# Antibody variants against archaeal RNA polymerase subunit Rpo5

Our target was the archaeal DNA-directed RNA polymerase subunit Rpo5: MAERLDPDVVLNHVLVPKHEVIDDEEEIEKILEELGVEKDDLPRIHTNDPVVVALSEKLGKRIKPGSLVKIVRDSPTAGKTVVYRVVTNPPE

We began with this antibody Fv, its heavy (H:) and light (L:) chains each numbered sequentially: VH: EVQLQQSGTVLARPGASVKMSCKASGYTFTEYFMHWVKQRPGQGLEWIGTIFPGSGFASYNQKFKGKAKLTAVTSASTAYMEVSSLTNEDSAVYYCTREDPSLEIDLAYWGQGTSVTVSS VL: DVLMTQTPLSLPVSLGDQASISCRSSQSLLSGNGDNYLEWYLQKPGQSPKLLIYKASNRYSGVPDRFSGSGSGTDFTLKISRVEAEDLGVYYCFQDLKGYTFGGGTKLEIK

Backbone model:
């Protein structure tokens, strides 16, 4: 008899945000144009942020300053939302 | 100073596996990506994969998935690569190489290489 | 996948000559921070590769100033202003923006 997943487990799983890294200059420029913003207008995320570190480890590559991190969230009330952050080095 | 000391020459039979080591010293082993690179005799360099020893996550060149396996033993500051189902195409010198993230260089410090010869 | 093409395959020179090696990538190596993630290595006979140039144009520590790198996007050049005997070996370009790819190598050798 196959084990069935608890609906609450499935629902909580679909709320986990998905992250993608964009490091190509041309693709970044296209995203900024579509959003109607400049890179300086976006929120930051540091290279030592736990999310950036985890993504670097999974990708086998350090995420470079100037890259974008795309965050896709599924919300039961708001639907799918997309936010972008610019990777920066931490201040000294 | 960063040093990477690799294990010695291996003579192997087709179909066997070889596990080679890269012992690191002079830095905090768990904090830096360690890469592996293959060089067949008289030929160029080929990236195999990388491991982050602090987490044990490894990423591979698609060509080497299922062929190479990267591991690390943090208590020994040693990275390992196992190459399985050996054929003549696996005869090569294999290098471990560590990143320098301060300059954004992925292949900055190199071991001396491990020579593997697969004889029919 | 990014393909890296080096020319020439072999470059015979006399000592004191200028040498020029080309590397072309199938995709742009220009990152969102304005740097080109292109490196040059020299492998002398019987040795591990050694880094010469990083981010297309920066000399690594201890590298003589007769080595210079240039280029952007998809076309890159390594120049040696006056070749010395210690410069002989195989030169590789390497990209580390989109995965990790070496060029095929250029052997610098005496005529």

Every structure and outcome you will meet here was predicted by computer, and none was measured in a laboratory.

## 1. L:L97K

Let's begin in CDR-L3, where L:L97 packed against D23 and K64 (target residues carry no prefix). Substituting lysine scored below the starting design, our first reference. The lysine's backbone hydrogen-bonded to K61, but the leucine's packing was gone, as was the backbone bond from L:L30 to E25. A positive charge may have been a poor neighbour for K64.

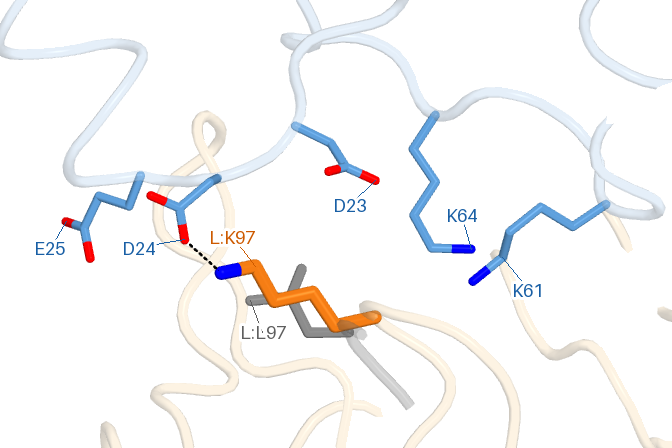
L:L97K near D23, K61 and K64, with the old side chain gray, the new one orange and target residues blue. These views use one predicted model apiece and draw its polar contacts as dashes; the text follows the consensus of the predictions, so the two can differ.

## 2. H:T50D

In CDR-H2, H:T50 rested against G60, in a target loop. Aspartate was predicted to be severely damaging. No reliable pose emerged, so we can only infer why: burying a charge against glycine, which offers no countercharge, would be costly.

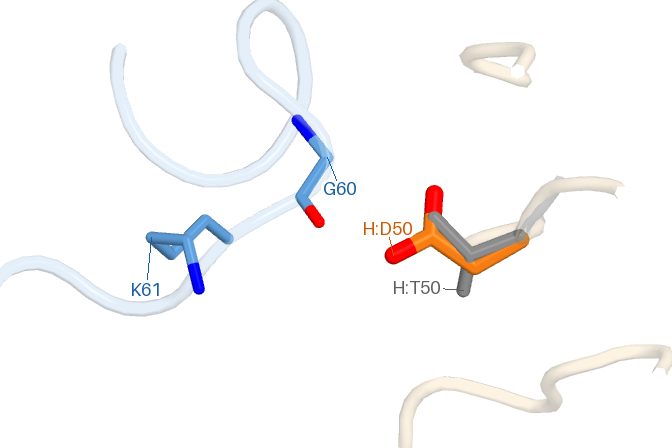
H:T50D laid onto the earlier pose, beside G60 and K61.

## 3. H:E99S

H:E99, in CDR-H3, packed against R62 and formed a salt bridge with it. The serine variant scored far below the reference. It too could not be placed with confidence, probably because a short, neutral side chain left the arginine without its charged partner.

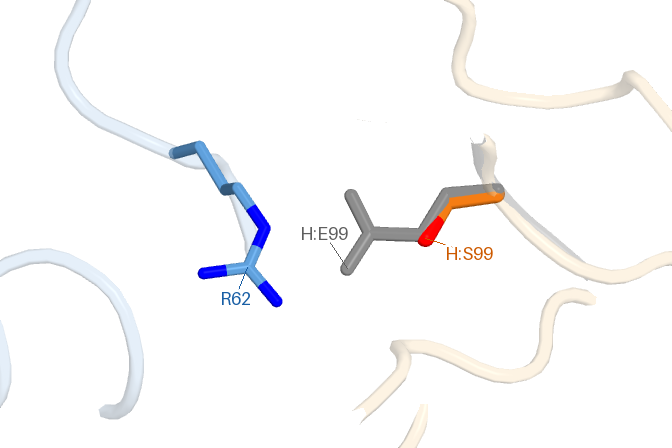
H:E99S laid onto the earlier pose, beside R62.

## 4. L:L30V

Now to CDR-L1, where L:L30 packed on the helical residue E25 and bonded to it backbone to backbone. Valine was predicted to strengthen binding, and this variant became the reference. Both interactions survived, while L:L97 gained packing on D24 and a backbone bond to K61. Perhaps the smaller side chain let the light chain settle closer.

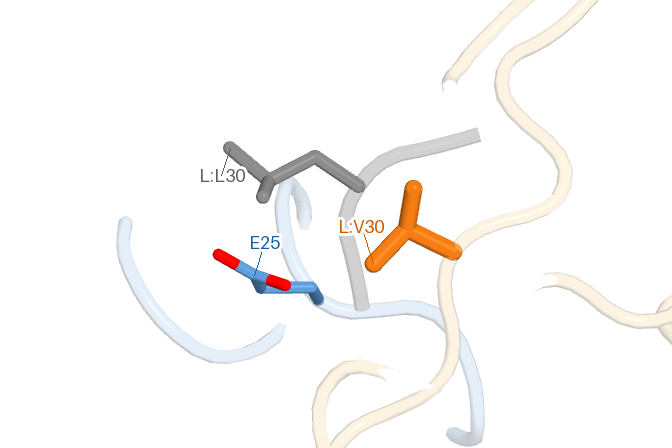
L:L30V next to E25.

## 5. H:S59I

In the reference, H:S59 of CDR-H2 hydrogen-bonded to the backbone of K58 and G60. Isoleucine was predicted to weaken binding. It packed on S56, G60, K61 and R62, but the pose shifted and H:F33 lost E57 and G60. Extra hydrophobic bulk apparently could not replace a small hydroxyl-bearing side chain.

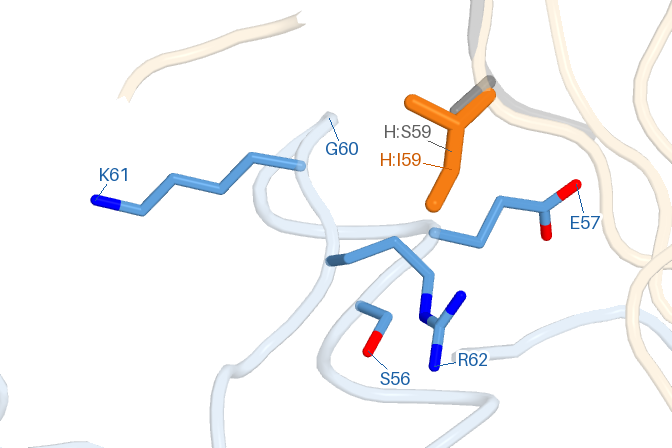
H:S59I near S56, G60, K61 and R62, with the old binder laid onto the new pose.

## 6. H:F57K

Nearby, the ring of H:F57 lay against E57 and K58. With lysine there, the variant scored below the reference. The lysine still packed on E57 and found a salt bridge to D8, but CDR-L1 lost its backbone bonds to D23 and E25. That new charge pair may have come at the expense of the wider fit.

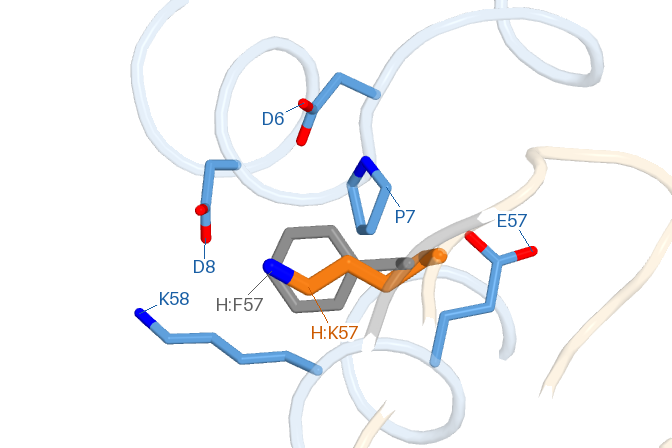
H:F57K among D8, E57 and K58.

## 7. H:S59L

We returned to H:S59 and its bonds to the target backbone, this time with leucine. The substitution was predicted to be damaging. Leucine packed on K61 in a different pose altogether. Like isoleucine, it had more bulk and no hydroxyl, which plausibly explains why neither preserved the arrangement.

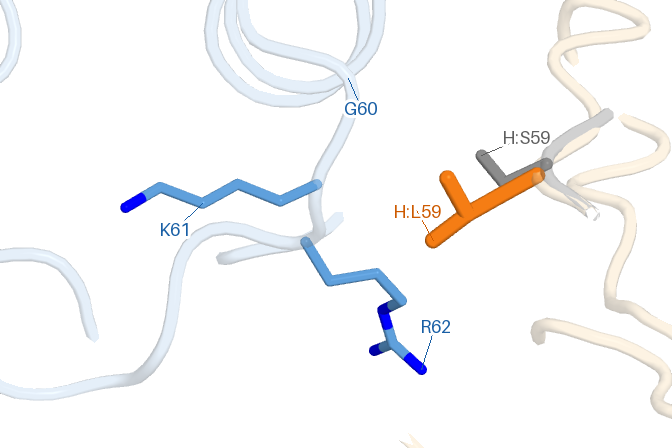
H:S59L near G60, K61 and R62, with the old binder laid onto the new pose.

## 8. L:S31T

L:S31, in CDR-L1, only grazed D23, D24 and E25. Threonine was predicted to weaken binding sharply. It brushed E25 and P65, while L:G32 lost its backbone bond to D23 and L:L97 its packing on D24. Those changes seem modest for so large an effect, though a branched side chain may have strained the loop.

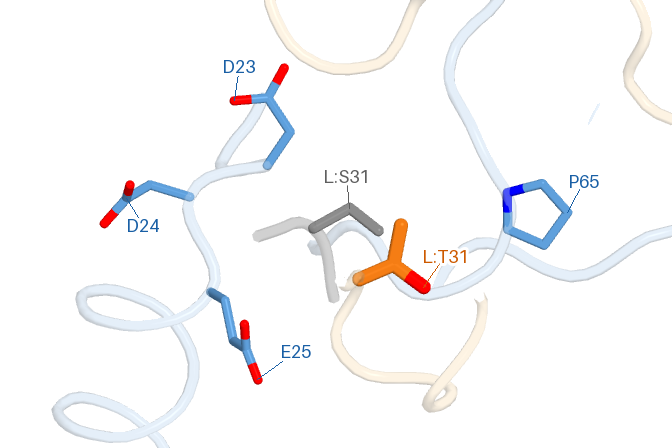
L:S31T near D23, D24, E25 and P65.

## 9. H:E99D

Back at H:E99, which packed on and paired with R62, we shortened the side chain to aspartate. This was predicted to be tolerated, and the reference stayed. The packing went but the salt bridge held, and CDR-H2 picked up contacts with R4, P7 and L59. Set beside the serine variant, this suggested that charge mattered more than length.

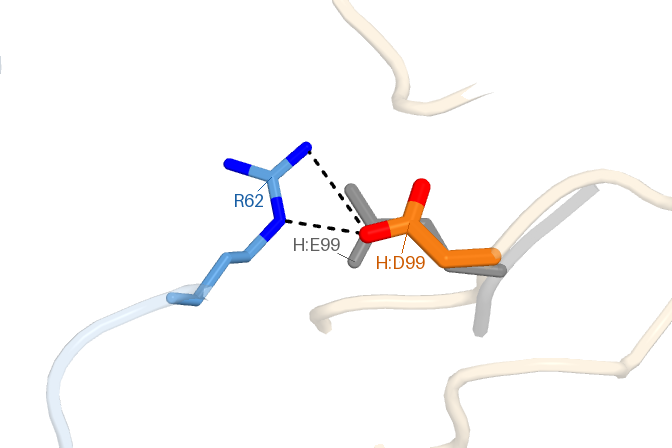
H:E99D facing R62.

## 10. L:S31G

Next, L:S31, with its faint contacts to D23, D24 and E25, became glycine. The variant scored above the reference and replaced it. Glycine itself only skimmed D23 and E25, and H:F57 lost its packing on K58, so contacts did not explain the gain. Together with the threonine result, it hinted that this loop needed room or flexibility.

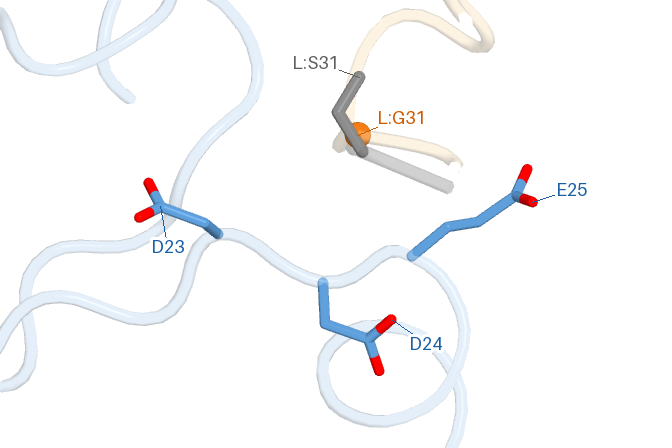
L:S31G near D23, D24 and E25.

## 11. H:E104L

H:E104 sat in CDR-H3, in marginal contact with K64 and P65. Leucine was predicted to be advantageous, so we carried it forward in a new reference. It lay just as loosely by R62, K64 and P65, and H:S55 lost its hydrogen bond to E57. The contacts offered no clear reason, although shedding a charge that formed no salt bridge may have helped.

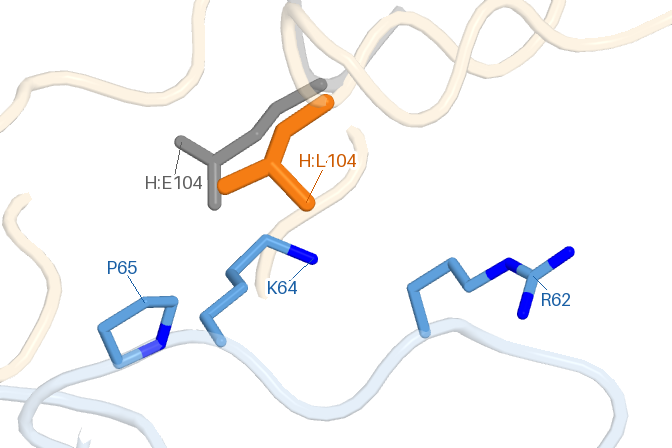
H:E104L near R62, K64 and P65.

## 12. H:E99D

On this updated background, aspartate again replaced the glutamate that packed and paired with R62. The variant scored level with the reference and was not adopted. Once more the salt bridge remained without the packing, supporting the idea that either acid could serve.

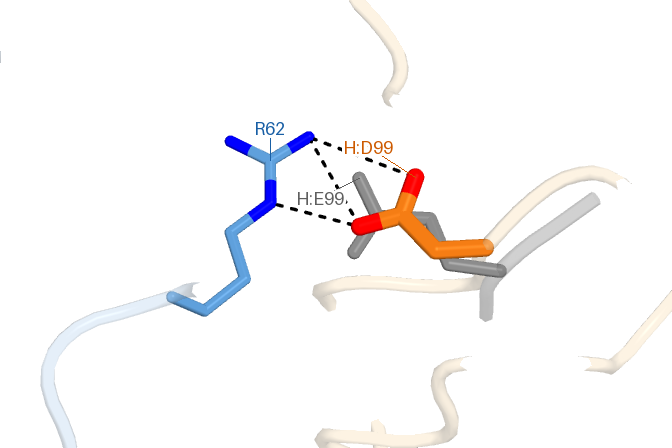
H:E99D beside R62.

## 13. H:E31K

In CDR-H1, H:E31 hydrogen-bonded to R62 through its backbone. Reversing its charge left predicted binding about the same, and we kept glutamate. Lysine made the same bond, presumably because a main-chain interaction asks little of the side chain.

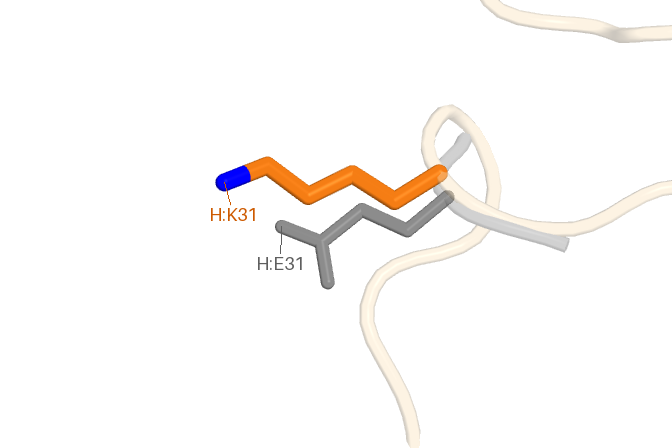
H:E31K, with no target residue close enough to be drawn.

## 14. H:F57H

By now H:F57 packed only on E57. Histidine was predicted to be tolerated, leaving the reference in place. It hydrogen-bonded to the backbone of E57 and packed on K58, apparently an even trade for a smaller, more polar ring.

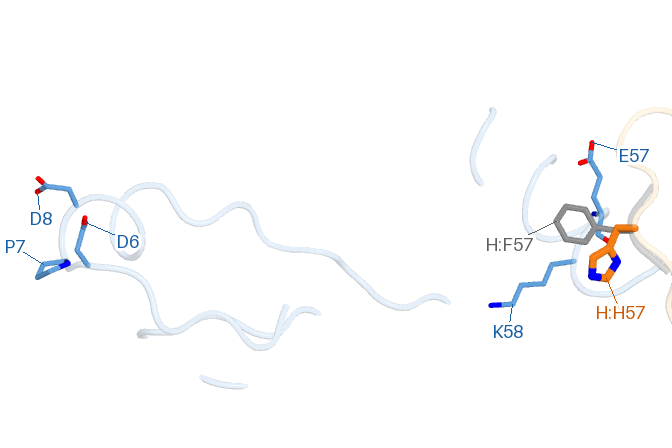
H:F57H near D8, E57 and K58.

## 15. L:V30L

Here we restored leucine at L:V30, which packed on E25 and shared a backbone bond with it. The variant scored about the same as the reference, so valine stayed. Leucine kept both interactions, though L:G32 lost its bond to D23. Valine's earlier advantage may therefore have depended on its surroundings, such as the serine then next door.

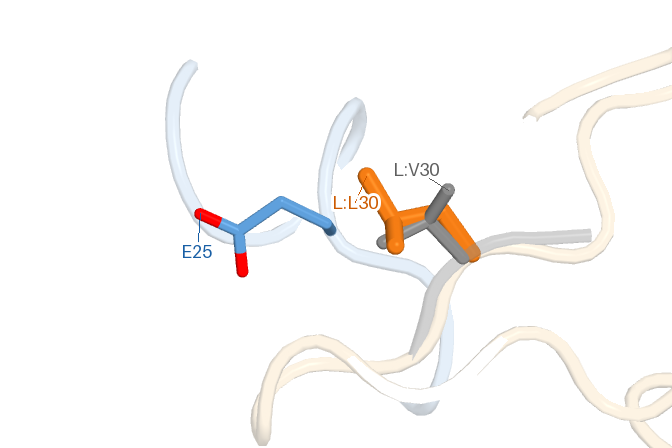
L:V30L next to E25.

## 16. H:Y32T

H:Y32, in CDR-H1, made only glancing contact with R62. Threonine neither strengthened nor weakened predicted binding appreciably, and was not retained. It stayed just as peripheral, and new CDR-L3 bonds to K61 and D23 brought no net benefit. The tyrosine ring seemed dispensable here.

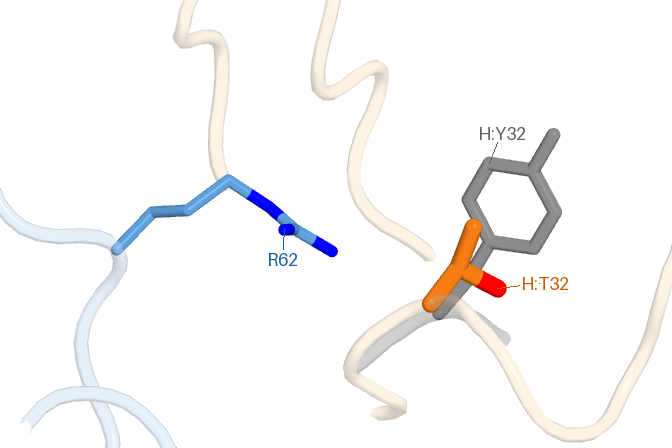
H:Y32T near R62.

## 17. H:F57Y

We then added a hydroxyl to the ring of H:F57, which lay on E57. Tyrosine scored alongside the reference, which stood unchanged. Its packing moved to K58, suggesting that a ring could rest on either residue at this helix end.

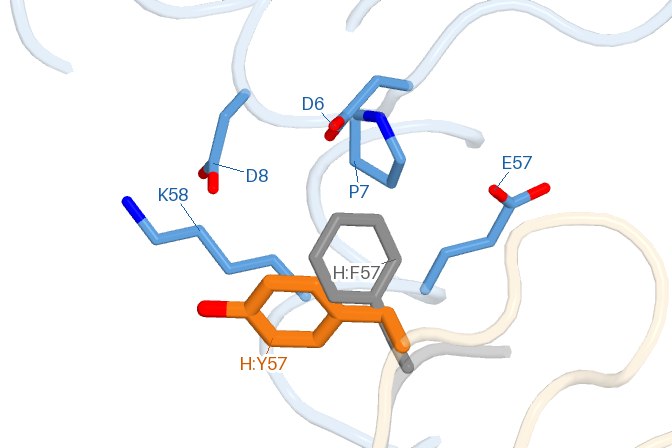
H:F57Y near D8, E57 and K58.

## What Rpo5 wants from a binder

The best design, from variant 11, combined L:L30V, L:S31G and H:E104L. It scored far above the start and had a confidently predicted interface.

Here is its sequence: VH: EVQLQQSGTVLARPGASVKMSCKASGYTFTEYFMHWVKQRPGQGLEWIGTIFPGSGFASYNQKFKGKAKLTAVTSASTAYMEVSSLTNEDSAVYYCTREDPSLLIDLAYWGQGTSVTVSS VL: DVLMTQTPLSLPVSLGDQASISCRSSQSLVGGNGDNYLEWYLQKPGQSPKLLIYKASNRYSGVPDRFSGSGSGTDFTLKISRVEAEDLGVYYCFQDLKGYTFGGGTKLEIK

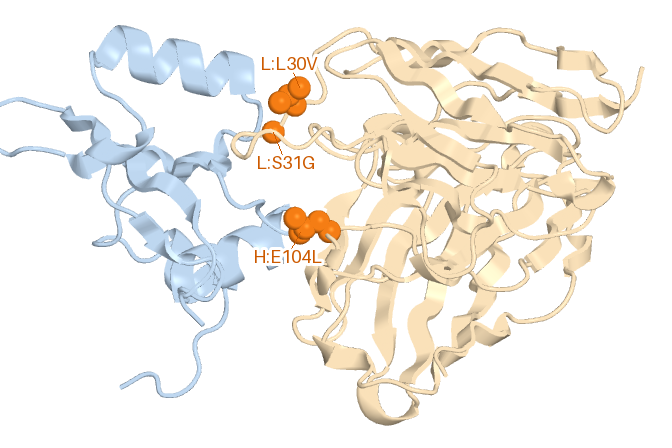
The whole final complex, with the target pale blue, the binder pale orange and side chains that differ from the start as orange spheres.

So what should you take away? On the heavy chain, the predictions favored an acid of either length at H:99, paired with R62, and a ring at H:57, against E57 or K58. They preferred small, neutral hydroxyl-bearing residues near G60: threonine over aspartate at H:50, and serine over bulky hydrophobics at H:59, although that serine's bonds were absent from the final model. H:F33, H:F52 and H:P101 also packed on the stretch from E57 to R62, but were never varied.

On the light chain, the predictions favored leucine over lysine at L:97, packing on D23, D24 and K64, while the untested L:K98 paired with D24 and E27. CDR-L1 held D23 and E25 largely through its backbone, and did best with valine or leucine at L:30 and glycine at L:31. At the interface's edge, leucine was preferred to glutamate at H:104.

The predictions argued against removing the charge at H:99, placing aspartate against G60, putting lysine at H:57 or L:97, and crowding H:59 or L:31. They also showed that a new contact was no guarantee of a better design, and that residues hardly touching the target could still matter.